The binder covers a mostly β-stranded surface of a DUF2845 domain-containing protein from Pseudomonadota. This surface combines a strand available for backbone pairing with hydrophobic patches set among acidic and basic side chains.

Target sequence: MTRYRPIIALILLMTCTSAQALRCGNRVVDEGDRDFQVRKRCGEPFWSESWFGVDIIGRHSPLERQREIEWVDWYYNFGPNALMQRLRFRDGVLYAVESLGYGVRSLGEKCRPNMNFIGLSSGELVARCGTPGSRRDARESVVFRPSRGIEEWRERNVQEWVYDFGSNQLNRILLLIDGKVSQAEAEPR

Starting minibinder, 67 residues: DEIEIEVGSNFFSKRHFLRFLRRFVRRYKEYGEELIEEVLRAFSSHFRKFGMSPEEARRFLEEVMRE

A model of the two together, with the target as the first chain:
């Protein structure tokens, strides 16, 4: 009888976090960092937005309840040769980092009435065009139940931004869905 | 009876509202006529606010379904 004893090599699994790190000069921020830590490392954002969402706890149980979530977006501009960054916080904790388009030397310097607005975030709009002449906010709150016991929750932040381009140009009316331009049109005559 | 829509939204304009409906209906078009009926019910006040009769609203939804 031959006994076989395989020698299994121990493979050290080096787990690297898959989170994309943001560099603010020599300082790094990662998902999970607190907002005060990020502010200390990266300074003040040039634009910030916040809103409340809802989290459903104990779904399908007698103890089902809703809890408010505070979402905050911070926008950073690192000049025209670097990508702008959006940092999204959930209840004061860095939840996601998104790279945007290239930054600007000075806020508002790259605004033209005929530029392509579609897909720009609110921070990219502010970077290129400055703050809008007027702004309205609303929520698209729709819950769809395709069958009993199944629920799709849809909440969206909706904004209307109006930019004034002077007496020789019609205003531009922008519809933003979840902080990104989805429609752009000239003001009707 | 099986599908249900709950709406708590405001819309800035008719164009905003109809754009939302087009995306919503296309996403769930597999539910066919049942979806159209529930959309007509759930968004009835919005259709009225934007000056669409029930017949006009149904026609719009049926057109979106065919796209």
């Amino acid at each position: 009888m031959t006994r076989y004893r395989p020698i299994i090599a121990l493979i050290l699994l080096m787990t690297c976090t898959s989170a994309q790190a943001l560099r603010c000069g020599n300082r790094v921020v990662d998902e999970g960092d607190r907002d005060f830590q990020v502010r200390k490392r990266c300074g003040e954002p040039f634009w910030s937005e916040s809103w409340f969402g809802v989290d459903i706890i104990g779904r399908h149980s007698p103890l089902e309840r809703q809890r408010e979530i505070e979402w905050v977006d911070w926008y950073y501009n690192f000049g025209p040769n670097a990508l702008m960054q959006r940092l999204r916080f959930r209840d004061g904790v860095l939840y996601a980092v998104e790279s945007l388009g290239y930054g600007v030397r000075s806020l508002g310097e790259k605004c033209r009435p005929n530029m392509n607005f579609i897909g720009l975030s609110s921070g990219e709009l502010v970077a290129r065009c400055g703050t809008p002449g007027s702004r309205r906010d609303a929520r698209e709150s729709v819950v769809f139940r395709p069958s009993r016991g199944i629920e799709e929750w849809r909440e969206r932040n909706v904004q209307e931004w109006v930019y004034d381009f002077g007496s020789n140009q019609l205003n531009r009316i922008l519809l933003l869905i979840d902080g990104k331009v989805s429609q752009a049109e000239a003001e009707p005559r | 009876d099986e599908i249900e829509i709950e709406v708590g939204s405001n819309f800035f304009s008719k164009r905003h509202f109809l754009r939302f409906l087009r995306r919503f209906v296309r996403r769930y078009k597999e539910y066919g006529e049942e979806l159209i009926e529930e959309v007509l019910r759930a968004f009835s006040s919005h259709f009225r606010k934007f000056g669409m009769s029930p017949e006009e609203a149904r026609r719009f939804l049926e057109e979106v379904m065919r796209e």

The binder's Glu4, Glu6 and Gly8 form backbone hydrogen bonds with the target's Arg145, Val143 and Ser141. The loop that follows places Phe12 against the target, and the first helix lies across the strands, running from target Glu185 to Phe144 and Pro146. All residues numbered 136 or higher belong to the target, and all edits are in the binder. Structures and changes in binding alike are computed predictions, not laboratory measurements.

## Candidate 1

Arg23→Glu makes the modelled interaction much stronger than in the starting design. In the first helix, Arg23 forms a salt bridge with target Glu140 but sits close to the like charge of Arg156. Glutamate instead pairs with Arg154 and Arg156, so the gain probably comes from turning repulsion into attraction. This candidate becomes the running best.

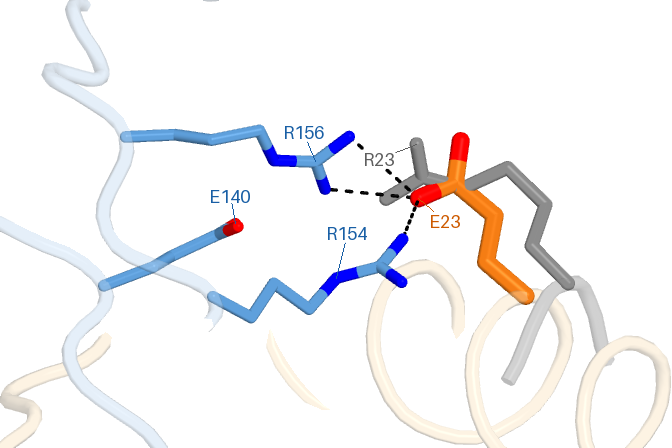
Arg23→Glu beside target Glu140, Arg154 and Arg156, with the old side chain in gray, the new one in orange and target residues in blue. Here and below, any dashes link polar atoms that lie close in one sampled model; the text follows the consensus of the predictions, so the two can differ.

## Candidate 2

Phe12→Leu leaves predicted binding about the same. The loop phenylalanine lies against target residues 136–138, 158–160 and Leu175. Leucine keeps the backbone hydrogen bond to Arg136 but packs only against Arg136, Ala138 and Gln159, which suggests that the ring's full reach is dispensable. The edit is not kept.

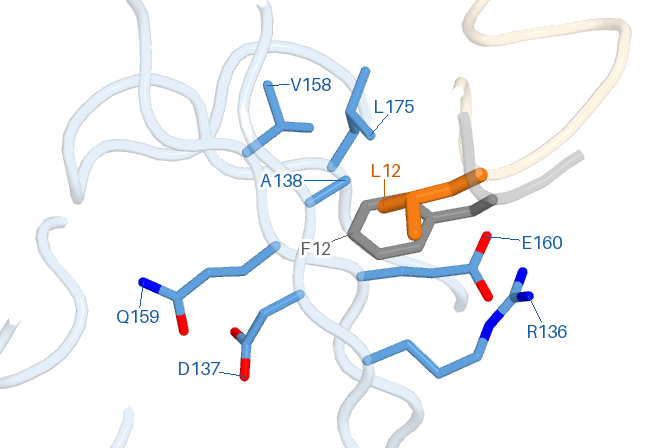
Phe12→Leu with target residues 136–138, 158–160 and Leu175.

## Candidate 3

With Arg19→Gln, the modelled interaction is essentially unchanged, and the running best stands. The shorter helix side chain loses contact with target Leu175 but still touches and hydrogen-bonds to Gln183. A neutral polar group appears to serve as well as a positive charge here.

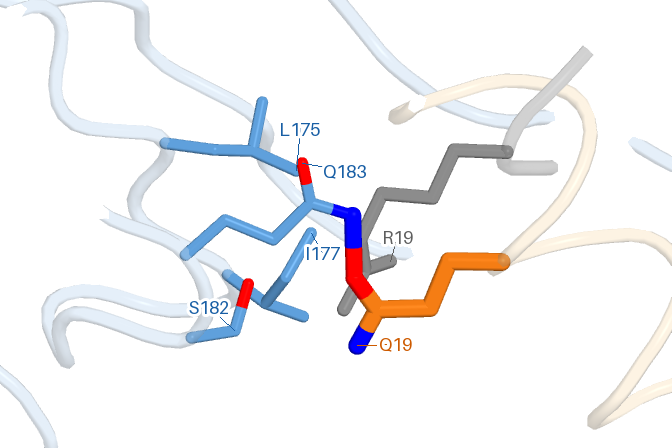
Arg19→Gln near target Leu175, Ile177, Ser182 and Gln183.

## Candidate 4

Ile5→Tyr, Phe12→Glu and Glu23→Gln together are predicted to impair binding severely, and are discarded. The complex cannot be modelled reliably, so only the former contacts offer clues. Ile5 rests on target Phe144, Phe12 covers a partly hydrophobic patch, and Glu23 pairs with Arg154 and Arg156. Added bulk at the first site, a charge at the second and a lost charge at the third could each contribute.

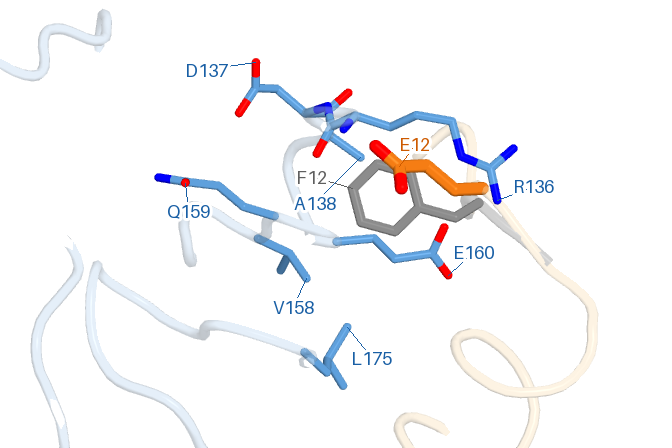
Phe12→Glu, with the variant laid onto the earlier design's pose, beside target residues 136–138, 158–160 and Leu175.

## Candidate 5

The modelled interaction gets far weaker with Ile3→Pro, Phe12→Lys and Arg27→Glu, and no dependable binding position emerges. In the running best, which is retained, Ile3 touches target Phe144, while Arg27 pairs with Glu152 close to Arg154. Lysine may be poorly suited to the patch around Ala138 and Val158, and Glu27 might repel Glu152, but the effects cannot be separated.

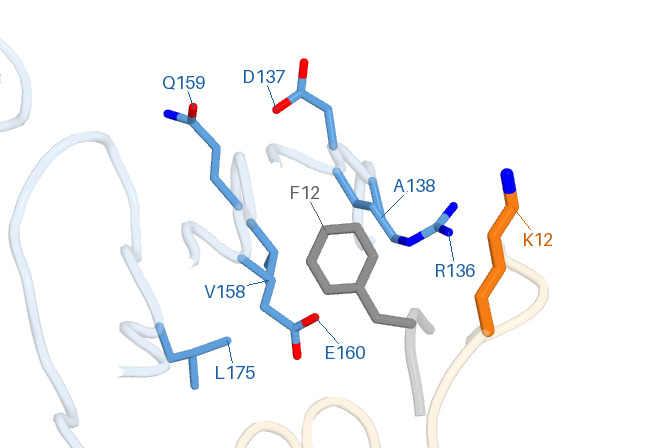
Phe12→Lys with target residues 136–138, 158–160 and Leu175.

## Candidate 6

Combining Glu4→Arg, Phe11→Met and Arg15→Ile weakens the modelled interaction. Strand position 4 keeps its backbone bond to target Arg145 but loses the salt bridge. Ile15 packs against Gln183 and Glu185 without arginine's charge pairing, and Met11 settles onto Glu140, which phenylalanine only grazes. Poorer charge matching is a plausible cause, though packing also shifts elsewhere. None of the edits is carried forward.

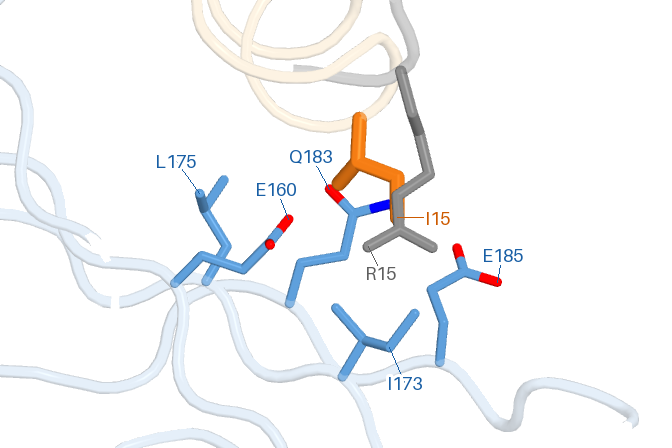
Arg15→Ile among target Glu160, Ile173, Leu175, Gln183 and Glu185.

## Candidate 7

Ile3→Pro, Gly8→Leu and Phe12→Leu make no appreciable difference to predicted binding. Pro3 still meets target Phe144, Leu8 adds packing to its backbone bond with Ser141, and Leu12 covers the phenylalanine's patch except for Glu160 and Leu175. Elsewhere, binder Ser13 gains a hydrogen bond to Glu160 and Leu35 reaches Phe144, while the Glu4–Arg145 salt bridge and Phe24–Val142 contact disappear. Gains and losses may offset each other, and the running best stays.

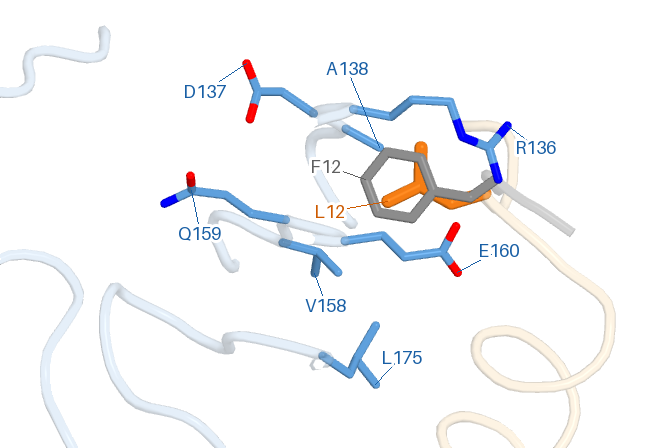
Phe12→Leu against target residues 136–138, 158–160 and Leu175.

## Candidate 8

Predicted binding holds roughly level after Glu6→Tyr, Phe24→Gln and Phe43→Ile, which are not adopted. Tyr6 preserves the backbone pairing with target Val143 but gives up the salt bridge to Arg145. Gln24 trades packing against Val142, Phe144 and Arg154 for a hydrogen bond to Arg154, which no longer pairs with binder Glu23. In the second helix, position 43 loses a marginal contact with Val142. The original side chains seem replaceable, at least in this combination.

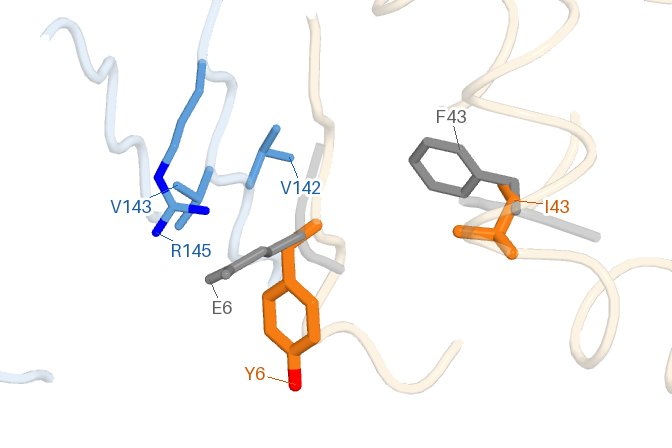
Glu6→Tyr and Phe43→Ile with target Val142, Val143 and Arg145.

## Candidate 9

Gly8→Leu, Phe11→Lys and Phe12→Met sharply weaken the modelled interaction and are dropped. The binder can no longer be placed with confidence. Before editing, this loop bonds to the backbone of target Ser141, brushes Glu140 and covers the patch around Ala138. Since Leu8 is tolerated in candidate 7, suspicion falls on the new charge at position 11, the flexible methionine at 12, or the combination.

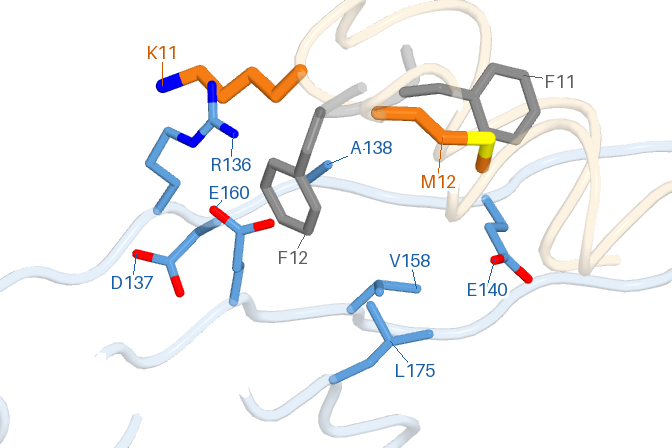
Phe12→Met and Phe11→Lys, with the variant laid onto the earlier design's pose, near target residues including Arg136, Ala138, Glu140 and Val158.

## Candidate 10

Glu4→Thr, Phe12→Leu and Phe17→Leu are predicted to improve binding. Thr4 loses the salt bridge to target Arg145 but keeps the backbone bond, and its β-branched side chain generally suits a strand. Leu12 retains most of the phenylalanine's contacts, while helix position 17 has no consistent contact before or after. Binder Ser13 gains a hydrogen bond to Glu160, Leu35 meets Phe144, and Phe24 leaves Val142.

Similar shifts bring no gain in candidate 7, so the contacts do not fully explain the result. All three edits enter the running best.

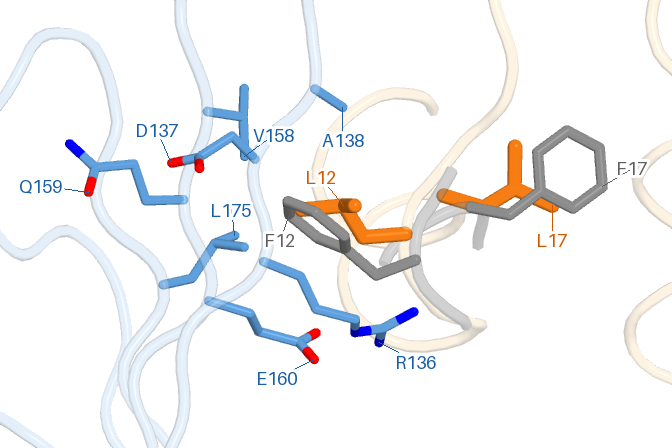
Phe12→Leu and Phe17→Leu with target residues 136–138, 158–160 and Leu175.

## Candidate 11

The modelled interaction is about as strong with Ile3→Val, Arg15→Phe and Arg27→Lys as without them. Val3 adds target Pro146 to the contact with Phe144. Phe15 exchanges salt bridges to Glu160 and Glu185 for broader packing across Ile173, Leu175, Gln183 and Glu185. Lys27 loses the pairing with Glu152 and remains near Arg154. Extra packing may compensate for the lost charge pairs. The running best is unchanged.

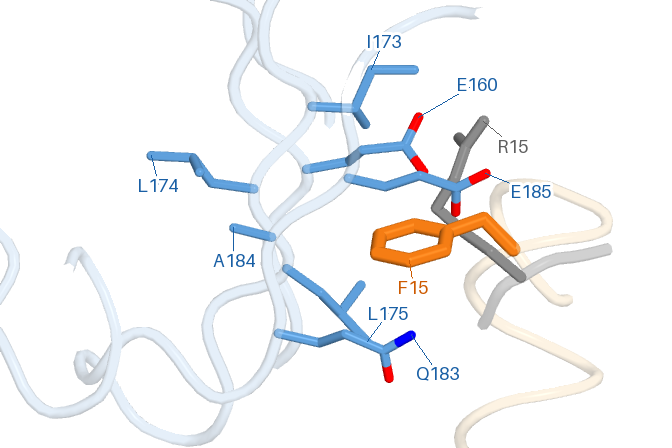
Arg15→Phe among target residues including Glu160, Ile173, Leu175, Gln183 and Glu185.

## Candidate 12

Ile3→Glu, Glu6→Tyr and Tyr31→Trp cause a large drop in predicted binding, leaving no trustworthy model of the complex, and are rejected. In the running best, Ile3 and Tyr31 both lie against target Phe144, with Tyr31 also on Pro146. A carboxylate or a larger ring could disturb this hydrophobic cluster. Tyr6 cannot form the salt bridge to Arg145, although that loss is tolerated in candidate 8.

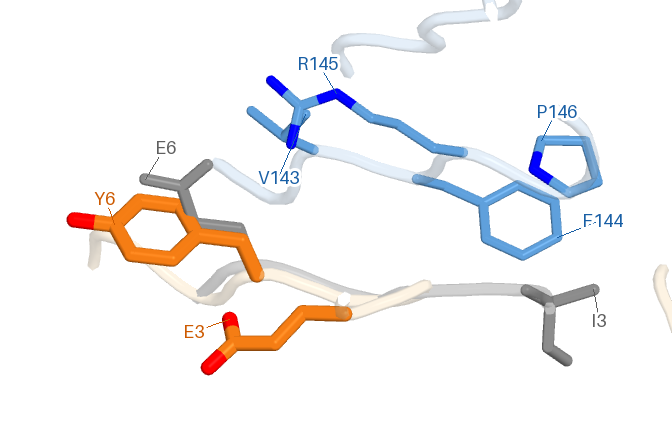
Glu6→Tyr and Ile3→Glu beside target Val143, Phe144, Arg145 and Pro146.

## Candidate 13

With Ile5→Trp, Leu35→Met and Phe43→Asn, the modelled interaction gets much weaker. Trp5 reaches target Val142 as well as Phe144, but Met35 comes away from Phe144 and Asn43 lacks the slight contact with Val142. Binder Ser9 also loses its hydrogen bond to Ser141, and Phe20 its packing against Arg154. A bulky strand residue and a more polar second helix may alter how the binder packs and sits. These edits are set aside.

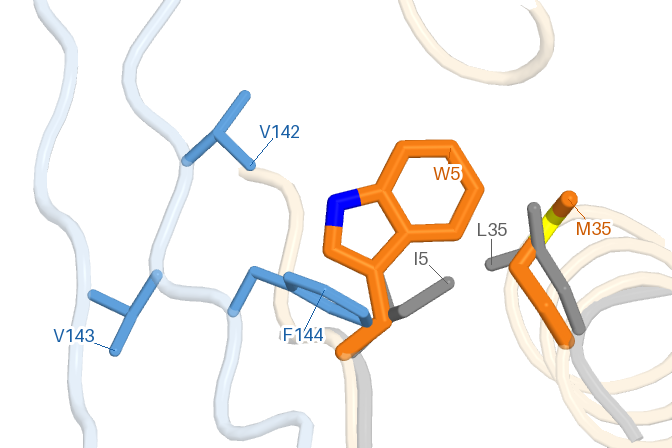
Ile5→Trp and Leu35→Met near target Val142, Val143 and Phe144.

## Candidate 14

Ile5→Met, Leu12→Glu and Arg19→His are predicted to impair binding and are not kept. Met5 still touches target Phe144, and His19 maintains contact with Ser182 and Gln183 while adding Leu175. Glu12 retains only packing against Arg136, losing the backbone hydrogen bond and the rest of the patch. A carboxylate probably fits badly beside Val158 and acidic Asp137, but the edit is not isolated, and the Arg27–Glu152 salt bridge is also lost.

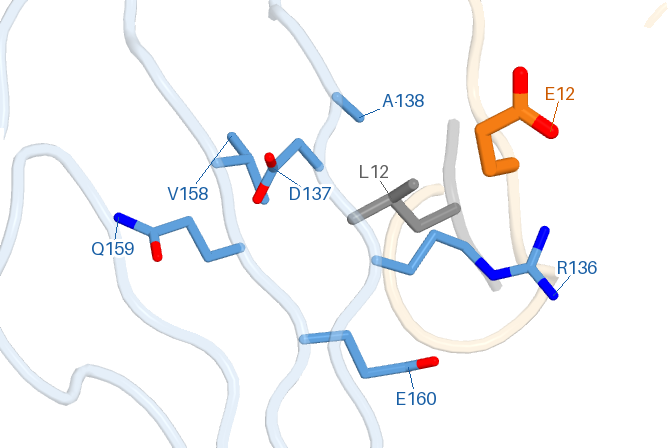
Leu12→Glu with target residues 136–138 and 158–160.

## Candidate 15

Glu23→Arg, which restores the starting residue, makes the modelled interaction far weaker. The salt bridges to target Arg154 and Arg156 vanish, and a positive charge again sits beside Arg156. This single edit mirrors candidate 1 in a different background, supporting the inference that charge complementarity matters here. Glu23 stays.

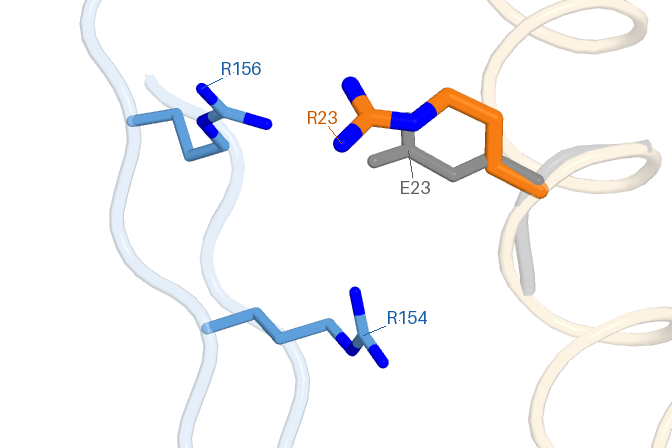
Glu23→Arg next to target Arg154 and Arg156.

## Candidate 16

Tyr28→Pro has little effect on predicted binding. Tyrosine lies against target Phe144 and hydrogen-bonds to Glu152, whereas proline makes no lasting contact. Binder Phe24 now reaches Val142 and Arg27 meets Phe144, perhaps making up the difference. Because proline usually strains a helix, this tolerance deserves caution. The running best keeps Tyr28.

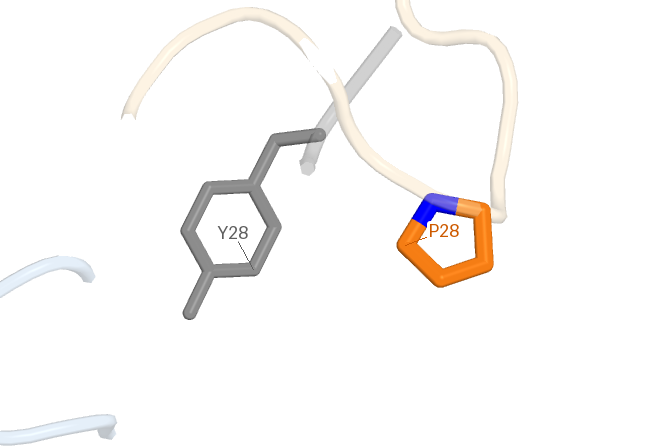
Tyr28→Pro, with the old binder laid onto the new pose and no target residue close enough to be drawn.

## Candidate 17

Predicted binding falls steeply with Arg15→Tyr, Phe24→Ala and Arg27→Asn, and the binder's placement becomes uncertain. The replaced side chains pair with target Glu160 and Glu185, cover Phe144, and pair with Glu152, respectively. Each position accepts another substitution in candidate 8 or 11, so the cause may be these particular residues or the simultaneous loss of contacts along the helix. The running best stands.

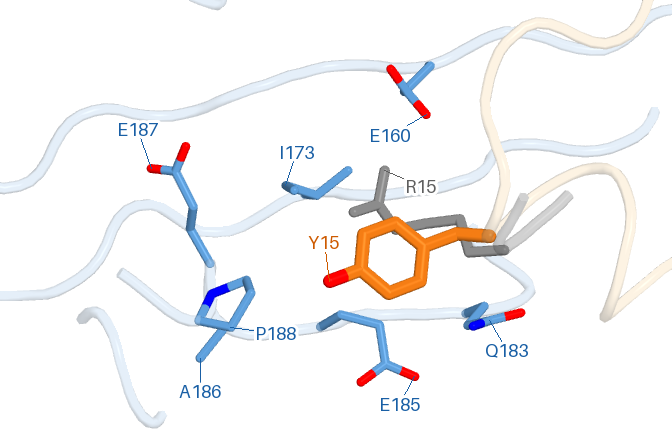
Arg15→Tyr among target residues including Glu160, Ile173, Gln183, Glu185 and Glu187.

## Candidate 18

Glu2→Pro, Ile3→Pro and Asn10→Pro strengthen the modelled interaction, and all are carried forward. Pro3 touches target Pro146 in addition to Phe144, while positions 2 and 10 give up glancing contacts with Arg145 and Ala138. Binder Phe11, Arg15 and Phe24 gain packing against Glu140, Glu160 and Arg154, respectively, and Arg19 leaves Gln183. All three edits lie in loops, where proline may restrict the backbone to a suitable shape, but none can be credited alone.

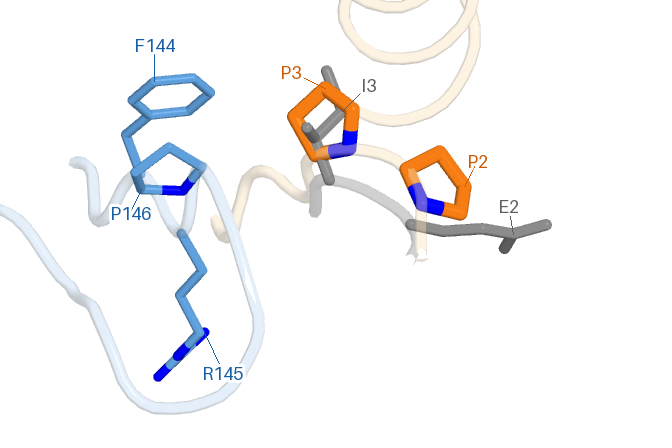
Ile3→Pro and Glu2→Pro beside target Phe144, Arg145 and Pro146.

## The resulting design

Candidate 18 is the best design overall, with far stronger predicted binding than the start and a confidently modelled interface. It carries Glu2→Pro, Ile3→Pro, Glu4→Thr, Asn10→Pro, Phe12→Leu, Phe17→Leu and Arg23→Glu.

Final sequence: DPPTIEVGSPFLSKRHLLRFLREFVRRYKEYGEELIEEVLRAFSSHFRKFGMSPEEARRFLEEVMRE

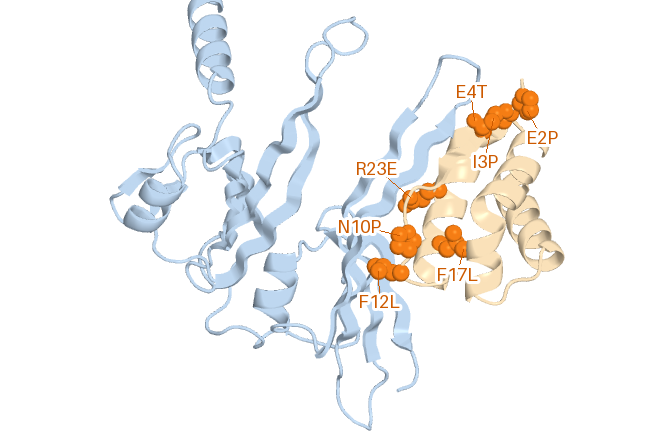
The whole final complex, with the target in pale blue, the binder in pale orange and side chains that differ from the start as orange spheres.

The predictions most clearly favor an acidic side chain at binder position 23, facing target Arg156 and nearby Arg154, and disfavor arginine there. The favored designs also pair their backbone at positions 4, 6 and 8 with target Arg145, Val143 and Ser141, while individual salt bridges to Arg145 appear optional.

Around target Phe144 and Pro146, the predictions favor hydrophobic cover: proline, isoleucine or valine at position 3, together with Ile5, Tyr31 and Leu35. Phe24 and Tyr28 join this cluster but can be replaced in some settings. Position 12 suits leucine or phenylalanine against Ala138 and Val158. Position 15 accepts arginine for the acidic residues around Glu185, or phenylalanine for packing, and position 19 accepts arginine or glutamine. His16 and Phe20 contact Glu140 but are never varied.

The changes to avoid, on the less certain evidence of combined edits, are a charge at position 3, 11 or 12, a bulky aromatic residue at position 5, and the joint removal of the helix contacts at positions 15, 24 and 27.